Engineer: The target is a PilZ domain-containing protein from Alphaproteobacteria, possibly a single domain of it: MDERRTAIRMKVLKTGRIAVSEKAPKIECAVRNLSGSGACLQVHSGTFGIPREFELLLDGGLRHPCKVVWRTESRLGVSFA

The starting binder is a nanobody, numbered sequentially rather than by an antibody scheme: QVQLVESGGGLVQAGDSLRLSCAASGLTFSSYAMGWFRQAPGREREFVASIYRSGTIYYGTDSVKGRFAISRDNAKNTMYLQMNSLKPEDTAVYYCAALDLDRRYRGDFYWGQGTQVTVSS

The predicted pose of the binder on its target:
């Protein structure tokens, strides 16, 4: 097994926050497959309360406008465009 | 055609209780995640509570946790929201919502028309 490539491609879980609106409490998530075009988010509090469009907040003040492409009970697939 | 109809809203005093119902038709109710949202005048719609087919329950904010209880009765195709110790800040139109998580993906919800809850001080 080429462990060098596996290690480079290992998904790094980052803590993110989902901002539904300016005043609503942020929803914590784990960011699984972050790329320039999207991500897979793990939402332990469930995805039902998360609207089709929201902002994903990451460390360093980064903000990504997101649209939901798919969801399960605990995961969201989102696009940034 | 999916149809969600809320009932049970009204005008009550602070400290009172209300039970909202959401009757669903045109869907296989037991396979849907169900939930409540609310919208107060001049504010954005806010998630209140959800209940999944597994029975797993989530609440939207700490302010409703412990006061509100969501439940469902799959035999009656009906979801409920028991609201206890109501406060003026709970005043809103309450919406039933349904989401099919087994196949879907767009994040699209089916919505009811809403039922008004008004809590006077």
């Amino acid at each position: 097994m080429d462990e060098r490539r596996t290690a480079i491609r290992m998904k790094v879980l980052k803590t993110g926050r989902i901002a539904v609106s300016e005043k609503a409490p942020k929803i914590e998530c784990a960011v699984r497959n972050l790329s320039g075009s999207g991500a897979c988010l793990q939402v332990h509090s469930g995805t039902f309360g998360i609207p089709r469009e929201f902002e994903l907040l990451l460390d360093g003040g980064l903000r990504h406008p997101c649209k939901v492409v798919w969801r399960t009970e605990s995961r969201l697939g989102v696009s940034f465009a | 055609q999916v149809q969600l109809v809320e009932s049970g809203g009204g005008l009550v005093q602070a400290g009172d209780s209300l039970r909202l119902s959401c009757a669903a038709s045109g869907l296989t109710f037991s396979s849907y995640a169900m939930g409540w949202f609310r919208q107060a005048p001049g504010r954005e719609r806010e998630f209140v509570a959800s209940i999944y087919r597994s029975g797993t329950i989530y609440y939207g904010t700490d302010s409703v946790k412990g006061r509100f209880a969501i439940s469902r009765d799959n035999a009656k195709n009906t979801m409920y929201l028991q609201m206890n110790s109501l406060k003026p800040e709970d005043t809103a139109v309450y919406y039933c919502a349904a989401l099919d998580l087994d196949r879907r993906y767009r994040g699209d919800f089916y919505w009811g028309q809403g039922t008004q809850v008004t809590v006077s001080s």

Where does it sit?

Analyst: The site spans target loop residues from His44 to Arg52, the strand from Val68 to Arg71, and the turn carrying Glu73. Binder residues from all three CDRs and the framework meet the target's Phe48, while CDR3 also reaches its Arg52 and Arg71. All structures and outcomes here come from computation, with nothing measured by experiment.

Engineer: With Y52K/F109L, would you call the result a stronger or weaker binder?

Analyst: Weaker, by prediction. The binder's Tyr52, in CDR2, packs against target Phe48 and hydrogen-bonds to the backbone of Thr47 and Phe48. Lysine gives these up and bonds to the target's His44 backbone. Leu109 in CDR3 still touches Phe48, so losing tyrosine may be the greater cost.

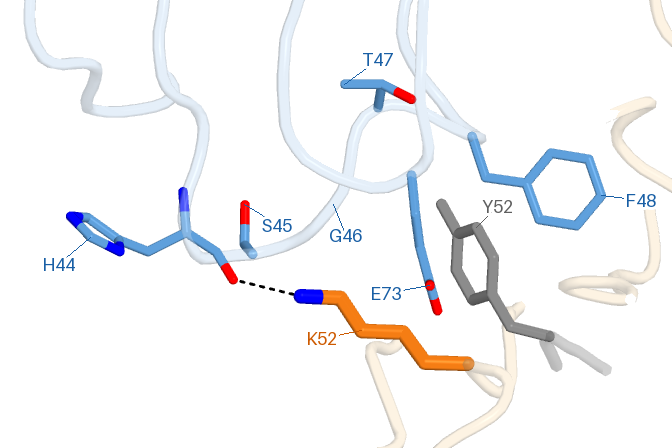
Y52K near target His44, Thr47, Phe48 and Glu73, with the old side chain gray, the new one orange and target residues blue. These views use one predicted model apiece and draw its polar contacts as dashes; the text goes by what most predictions agree on, which may be fewer bonds.

Engineer: Tell me what S50N/R106G does to affinity for the target.

Analyst: It is predicted to lower it sharply. The binder's Ser50, in CDR2, rests against target Phe48, while Arg106 in CDR3 only grazes the target. The variant has no reliable placement, so contacts cannot show which swap is responsible.

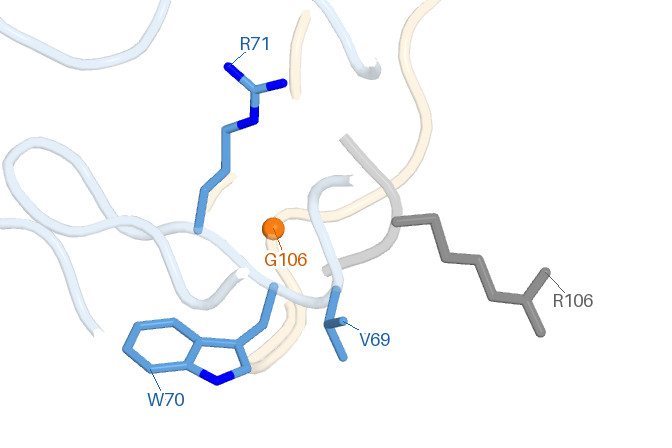
R106G overlaid on the earlier pose, near target Val69, Trp70 and Arg71.

Engineer: How would binding shift if the binder took on M34L/S50W?

Analyst: It would likely weaken greatly. Met34 in the binder's CDR1 hardly reaches target Phe48, but Ser50 lies directly against it. Tryptophan may disturb that close fit, though no trustworthy complex emerges to check.

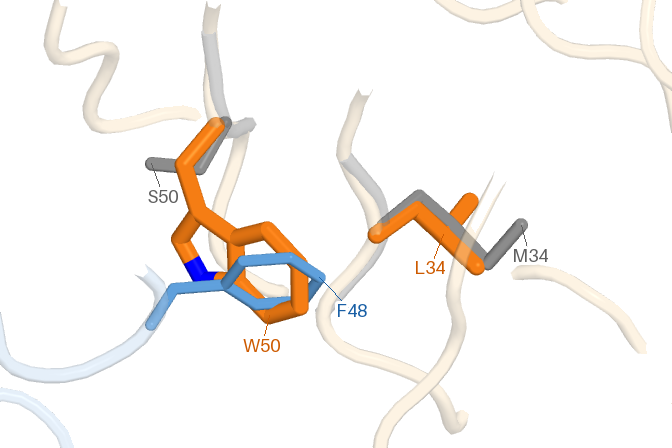
M34L/S50W overlaid on the earlier pose, beside target Phe48.

Engineer: Y58H/L99Y: keep or toss, binding-wise?

Analyst: Either, as predicted binding is about the same. In CDR2, His58 preserves tyrosine's packing on target Ser45 and Gly46 and adds a hydrogen bond to the Ser45 backbone. In CDR3, Tyr99 touches target Phe48 and Arg71 just as leucine does. The starting design remains the current lead.

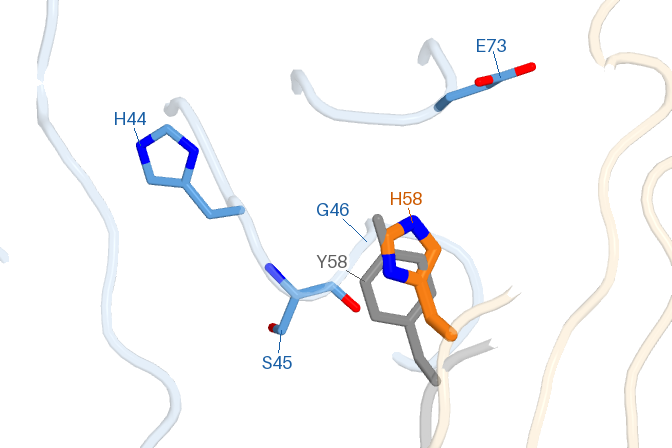
Y58H near target His44, Ser45, Gly46 and Glu73.

Engineer: Would G35L/S50M make a stronger or weaker binder?

Analyst: Much weaker, the prediction says, with no dependable pose. The binder's Gly35 in CDR1 skims target Phe48, and Ser50 packs against it. Both swaps add greasy bulk, which suits an aromatic ring chemically but may disrupt the space it occupies.

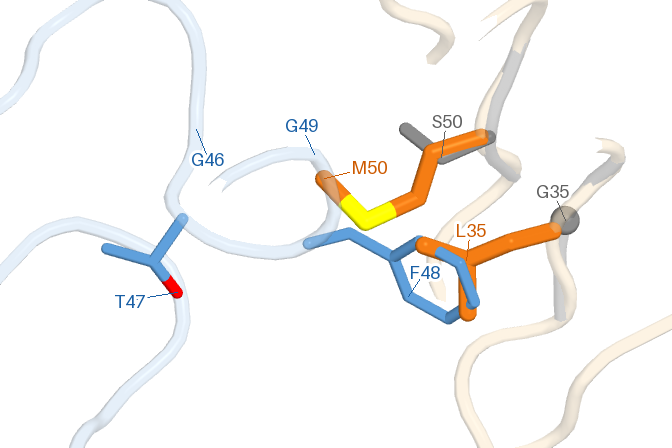
G35L/S50M overlaid on the earlier pose, near target Thr47, Phe48 and Gly49.

Engineer: Tell me what Y105P/R106Y does to affinity.

Analyst: It raises predicted affinity, and this design becomes the current lead. Both original CDR3 residues only brush the target. Pro105 makes no lasting contact, but Tyr106 packs on target Arg52, and binder Thr56 gains packing on target Glu73. An aromatic ring plausibly suits arginine better than another positive charge does, and proline may stiffen the loop, but their shares cannot be separated.

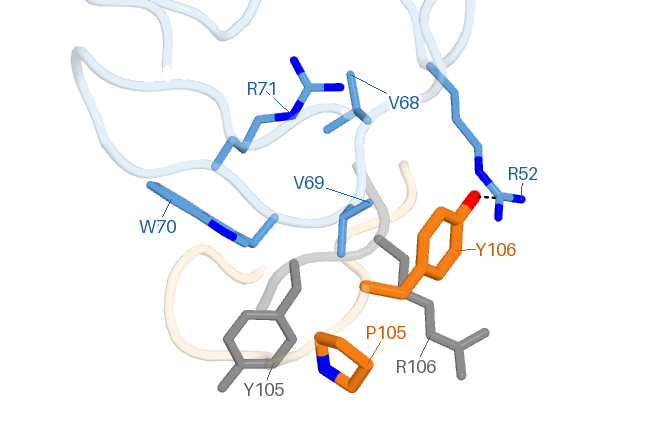
Y105P/R106Y near target Arg52, Val68, Val69 and Trp70.

Engineer: How would binding shift with S54T/L99Q?

Analyst: It would probably weaken a great deal. Thr54 in CDR2 retains serine's hydrogen bond to target Glu73. Gln99 still touches target Phe48 and bonds to the Gly49 backbone, but loses Arg71. The framework's Phe37 also leaves target Gly49, and its Phe47 leaves both Phe48 and Gly49, which suggests a looser hold on that loop.

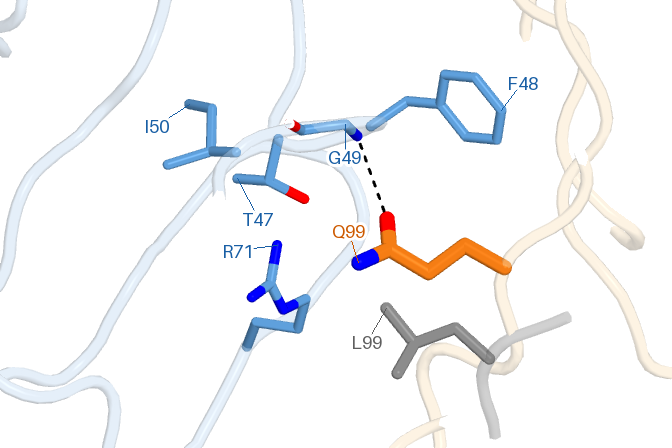
L99Q near target Phe48, Gly49 and Arg71.

Engineer: S54Y/P105V: keep or toss?

Analyst: Toss, since modelled binding worsens. The binder's Ser54 hydrogen-bonds to target Glu73, whereas Tyr54 finds no stable partner, perhaps because its hydroxyl sits too far out. Binder position 105 has no persistent contact as either proline or valine.

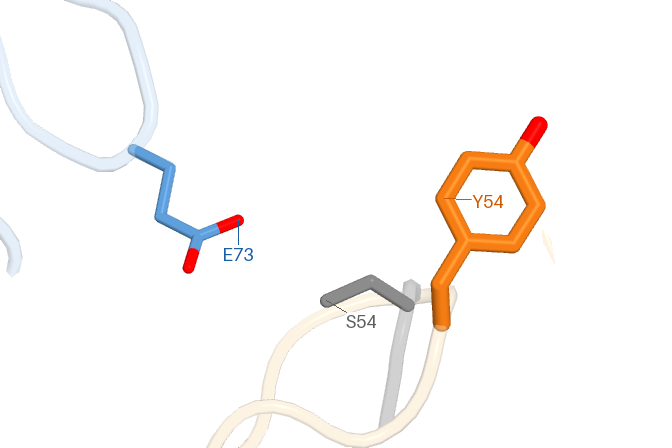
S54Y beside target Glu73.

Engineer: If A98M/R104L/F109I were made, is the binder stronger or weaker?

Analyst: Far weaker, as computed. Of these CDR3 residues, Phe109 packs on target Phe48, Ala98 grazes it and Arg104 has no regular contact. Losing an aromatic partner or reshaping the loop could matter, but the variant cannot be placed confidently enough to tell.

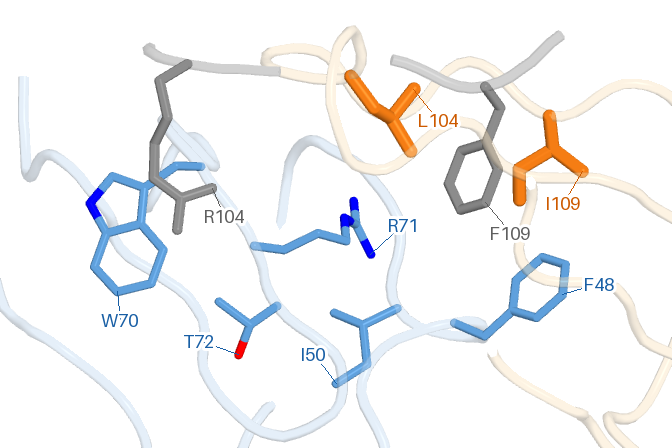
R104L/F109I near target Phe48, Trp70 and Arg71.

Engineer: What does Y52S/A97L do to affinity?

Analyst: It lowers predicted affinity steeply. In the current lead, Tyr52 hydrogen-bonds to the target backbone at Thr47, Phe48 and Glu73. Serine, probably too short, loses those bonds, and binder Ser54 and Thr56 lose theirs to Glu73. Leu97 in CDR3 still meets target Phe48, though its extra bulk may contribute.

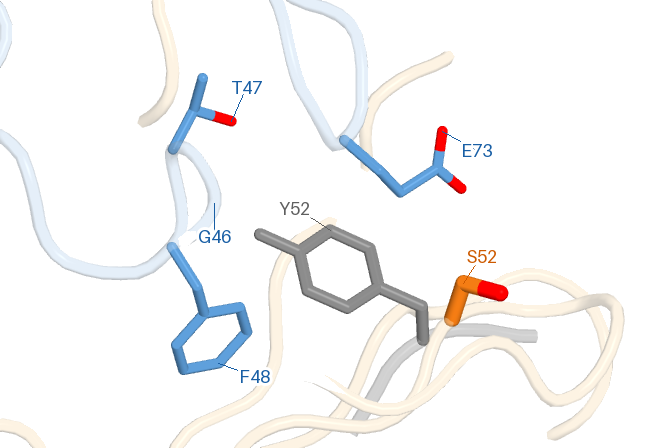
Y52S near target Thr47, Phe48 and Glu73.

Engineer: How would binding shift with G35K/S50G/P105S?

Analyst: It would likely fall a long way, and no credible pose appears. Lys35 brings a long, charged side chain to a position beside target Phe48, Gly50 removes the side chain touching that ring, and Ser105 frees the CDR3 backbone. Any of these could contribute.

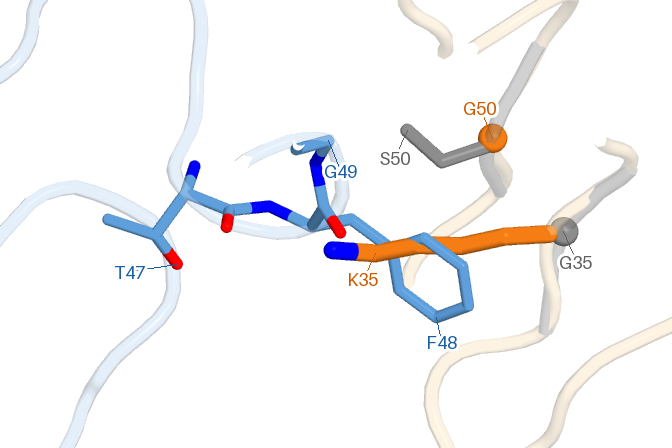
G35K/S50G overlaid on the earlier pose, near target Thr47, Phe48 and Gly49.

Engineer: S50R/T56K/F109Y: keep or toss?

Analyst: Toss; predicted binding is much worse. The binder's Ser50 and Phe109 both touch target Phe48, and Thr56 in CDR2 hydrogen-bonds to target Glu73. Lysine could in principle pair with that glutamate, but the complex is too uncertain to show it. Arginine beside Phe48 may be hard to accommodate.

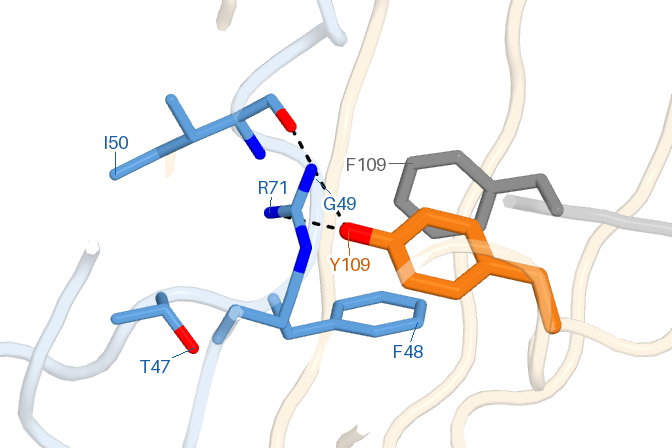
F109Y near target Phe48, Gly49 and Ile50.

Engineer: Would you call Y106P/G107K stronger or weaker?

Analyst: Neither; it is predicted to be comparable, so the current lead stays. Pro106 maintains the packing on target Arg52 and adds Val68 and Val69, while neighbouring Lys107 just brushes Arg52. Binder Thr56 and Leu101 lose packing on target Glu73 and Thr72, respectively. Position 106 apparently need not be aromatic.

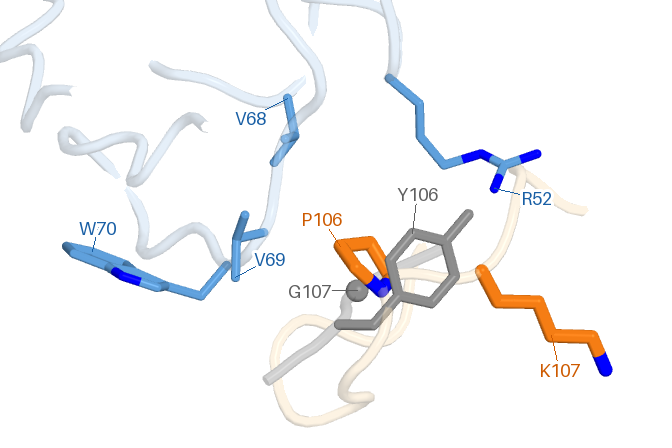
Y106P/G107K near target Arg52, Val68 and Val69.

Engineer: Tell me what Y52K/P105Y does to affinity.

Analyst: It is expected to lower it heavily. The restored Tyr105 scarcely touches target Val69. Lys52 packs on target Glu73 but makes none of tyrosine's backbone bonds, and binder Ser54 and Thr56 lose their bonds to Glu73. A new salt bridge from binder Arg53 to that glutamate seems not to compensate.

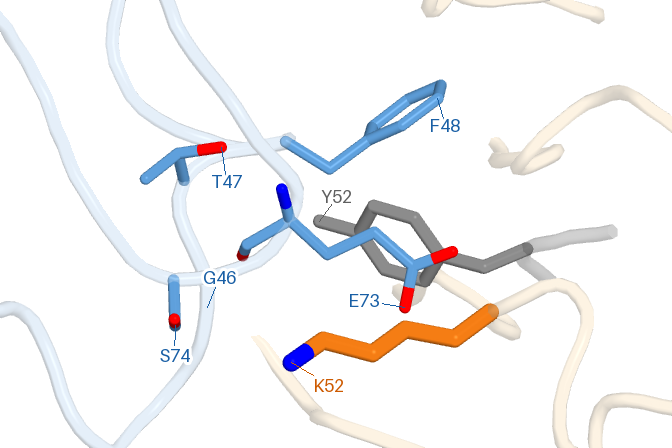
Y52K near target Thr47, Phe48, Glu73 and Ser74.

Engineer: How would binding shift with M34P/S50N?

Analyst: It would probably weaken severely, again without a reliable pose. Proline could distort the strand bearing binder residue 34, and asparagine alters the contact with target Phe48. Because glycine at binder position 50 fares as poorly as larger residues, I suspect a precise fit matters, beyond size alone.

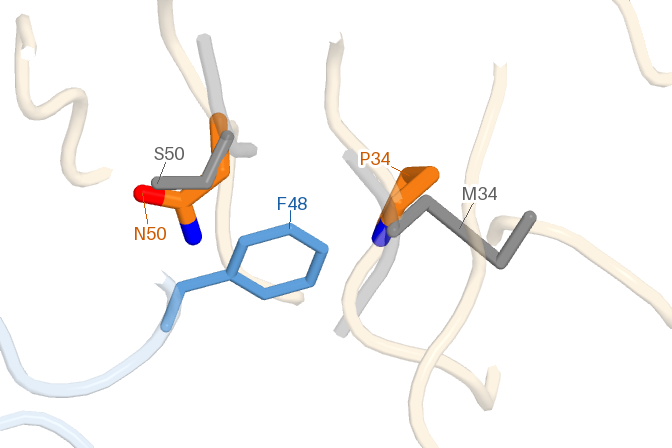
M34P/S50N beside target Phe48.

Engineer: S31T/T56S: keep or toss?

Analyst: Keep; predicted binding improves, making this the current lead. Binder position 31 in CDR1 has no consistent target contact before or after. Ser56 preserves the hydrogen bond to target Glu73 while shedding threonine's packing there. The contacts do not explain the gain.

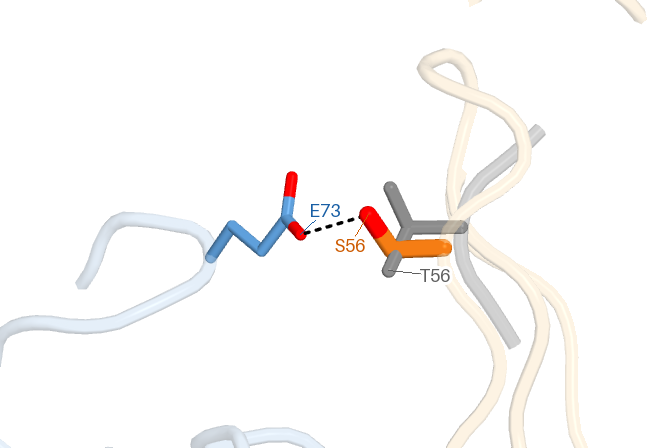
T56S beside target Glu73.

Engineer: With S56L/A97G/F109L, is the binder stronger or weaker?

Analyst: Much weaker, by prediction. Leu56 touches target Glu73 but has no hydroxyl to bond with it, and binder Ser54 and Tyr58 lose their bonds to it too. Gly97 nearly loses target Phe48, while Leu109 packs on Phe48 and Gly49. The damage may be spread across both patches.

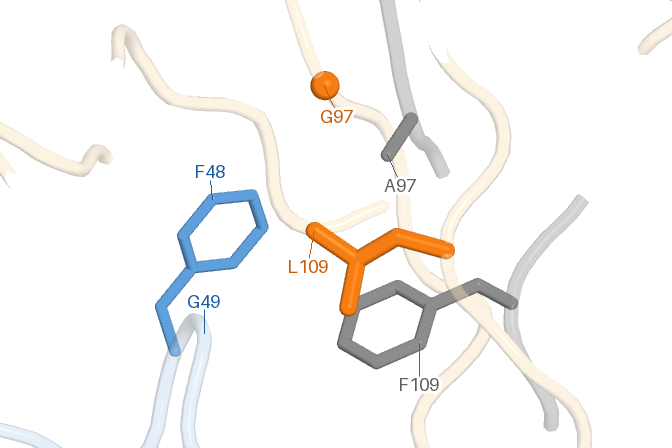
A97G/F109L near target Phe48 and Gly49.

Engineer: Tell me what F29I/A33D/L99E does to affinity.

Analyst: It raises modelled affinity, so these swaps join the current lead. In CDR1, position 29 stays out of steady contact, and Asp33 packs on target Phe48 as alanine does. Glu99 trades leucine's packing on target Phe48 and Arg71 for a salt bridge with Arg71, a plausible source of the gain, though it is not isolated. Framework Glu44 and Glu46 gain contacts along target Lys23 to Pro25, while Phe37 and Phe47 release target Gly49 and Tyr58 loses its bond to Glu73.

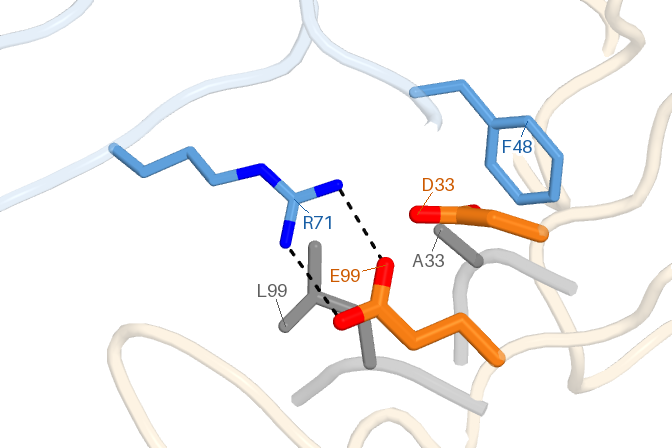
A33D/L99E near target Phe48 and Arg71.

Engineer: Which design comes out best overall?

Analyst: That last one, carrying F29I/S31T/A33D/T56S/L99E/Y105P/R106Y. It is predicted to bind far better than the start, with moderate confidence in its interface. Its sequence is: QVQLVESGGGLVQAGDSLRLSCAASGLTISTYDMGWFRQAPGREREFVASIYRSGSIYYGTDSVKGRFAISRDNAKNTMYLQMNSLKPEDTAVYYCAAEDLDRRPYGDFYWGQGTQVTVSS

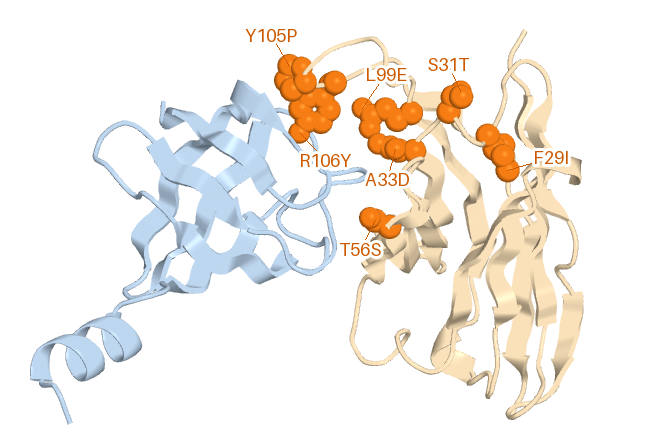
The whole final complex, with the target pale blue, the binder pale orange and side chains that differ from the start as orange spheres.

Engineer: What does this target want from a binder?

Analyst: The predictions favor a close-fitting pocket around target Phe48, with aromatic walls from binder Phe37, Phe47 and Phe109, and small residues at Gly35, Ser50 and Ala97. They also favor Tyr52 for bonding to the target backbone, with short hydroxyl side chains at binder positions 54 and 56 facing target Glu73.

In CDR3, they favor an acid at 99 opposite target Arg71 and a ring at 106, tyrosine or proline, against target Arg52. In the final model, binder Pro105 also lies along target Val68 to Trp70.

They argue against replacing the binder's Ser50 or Tyr52, changing the size of its small pocket residues, or giving up hydrogen bonds to Glu73 from positions 54 and 56. Since the swaps always come in groups, each preference remains an inference.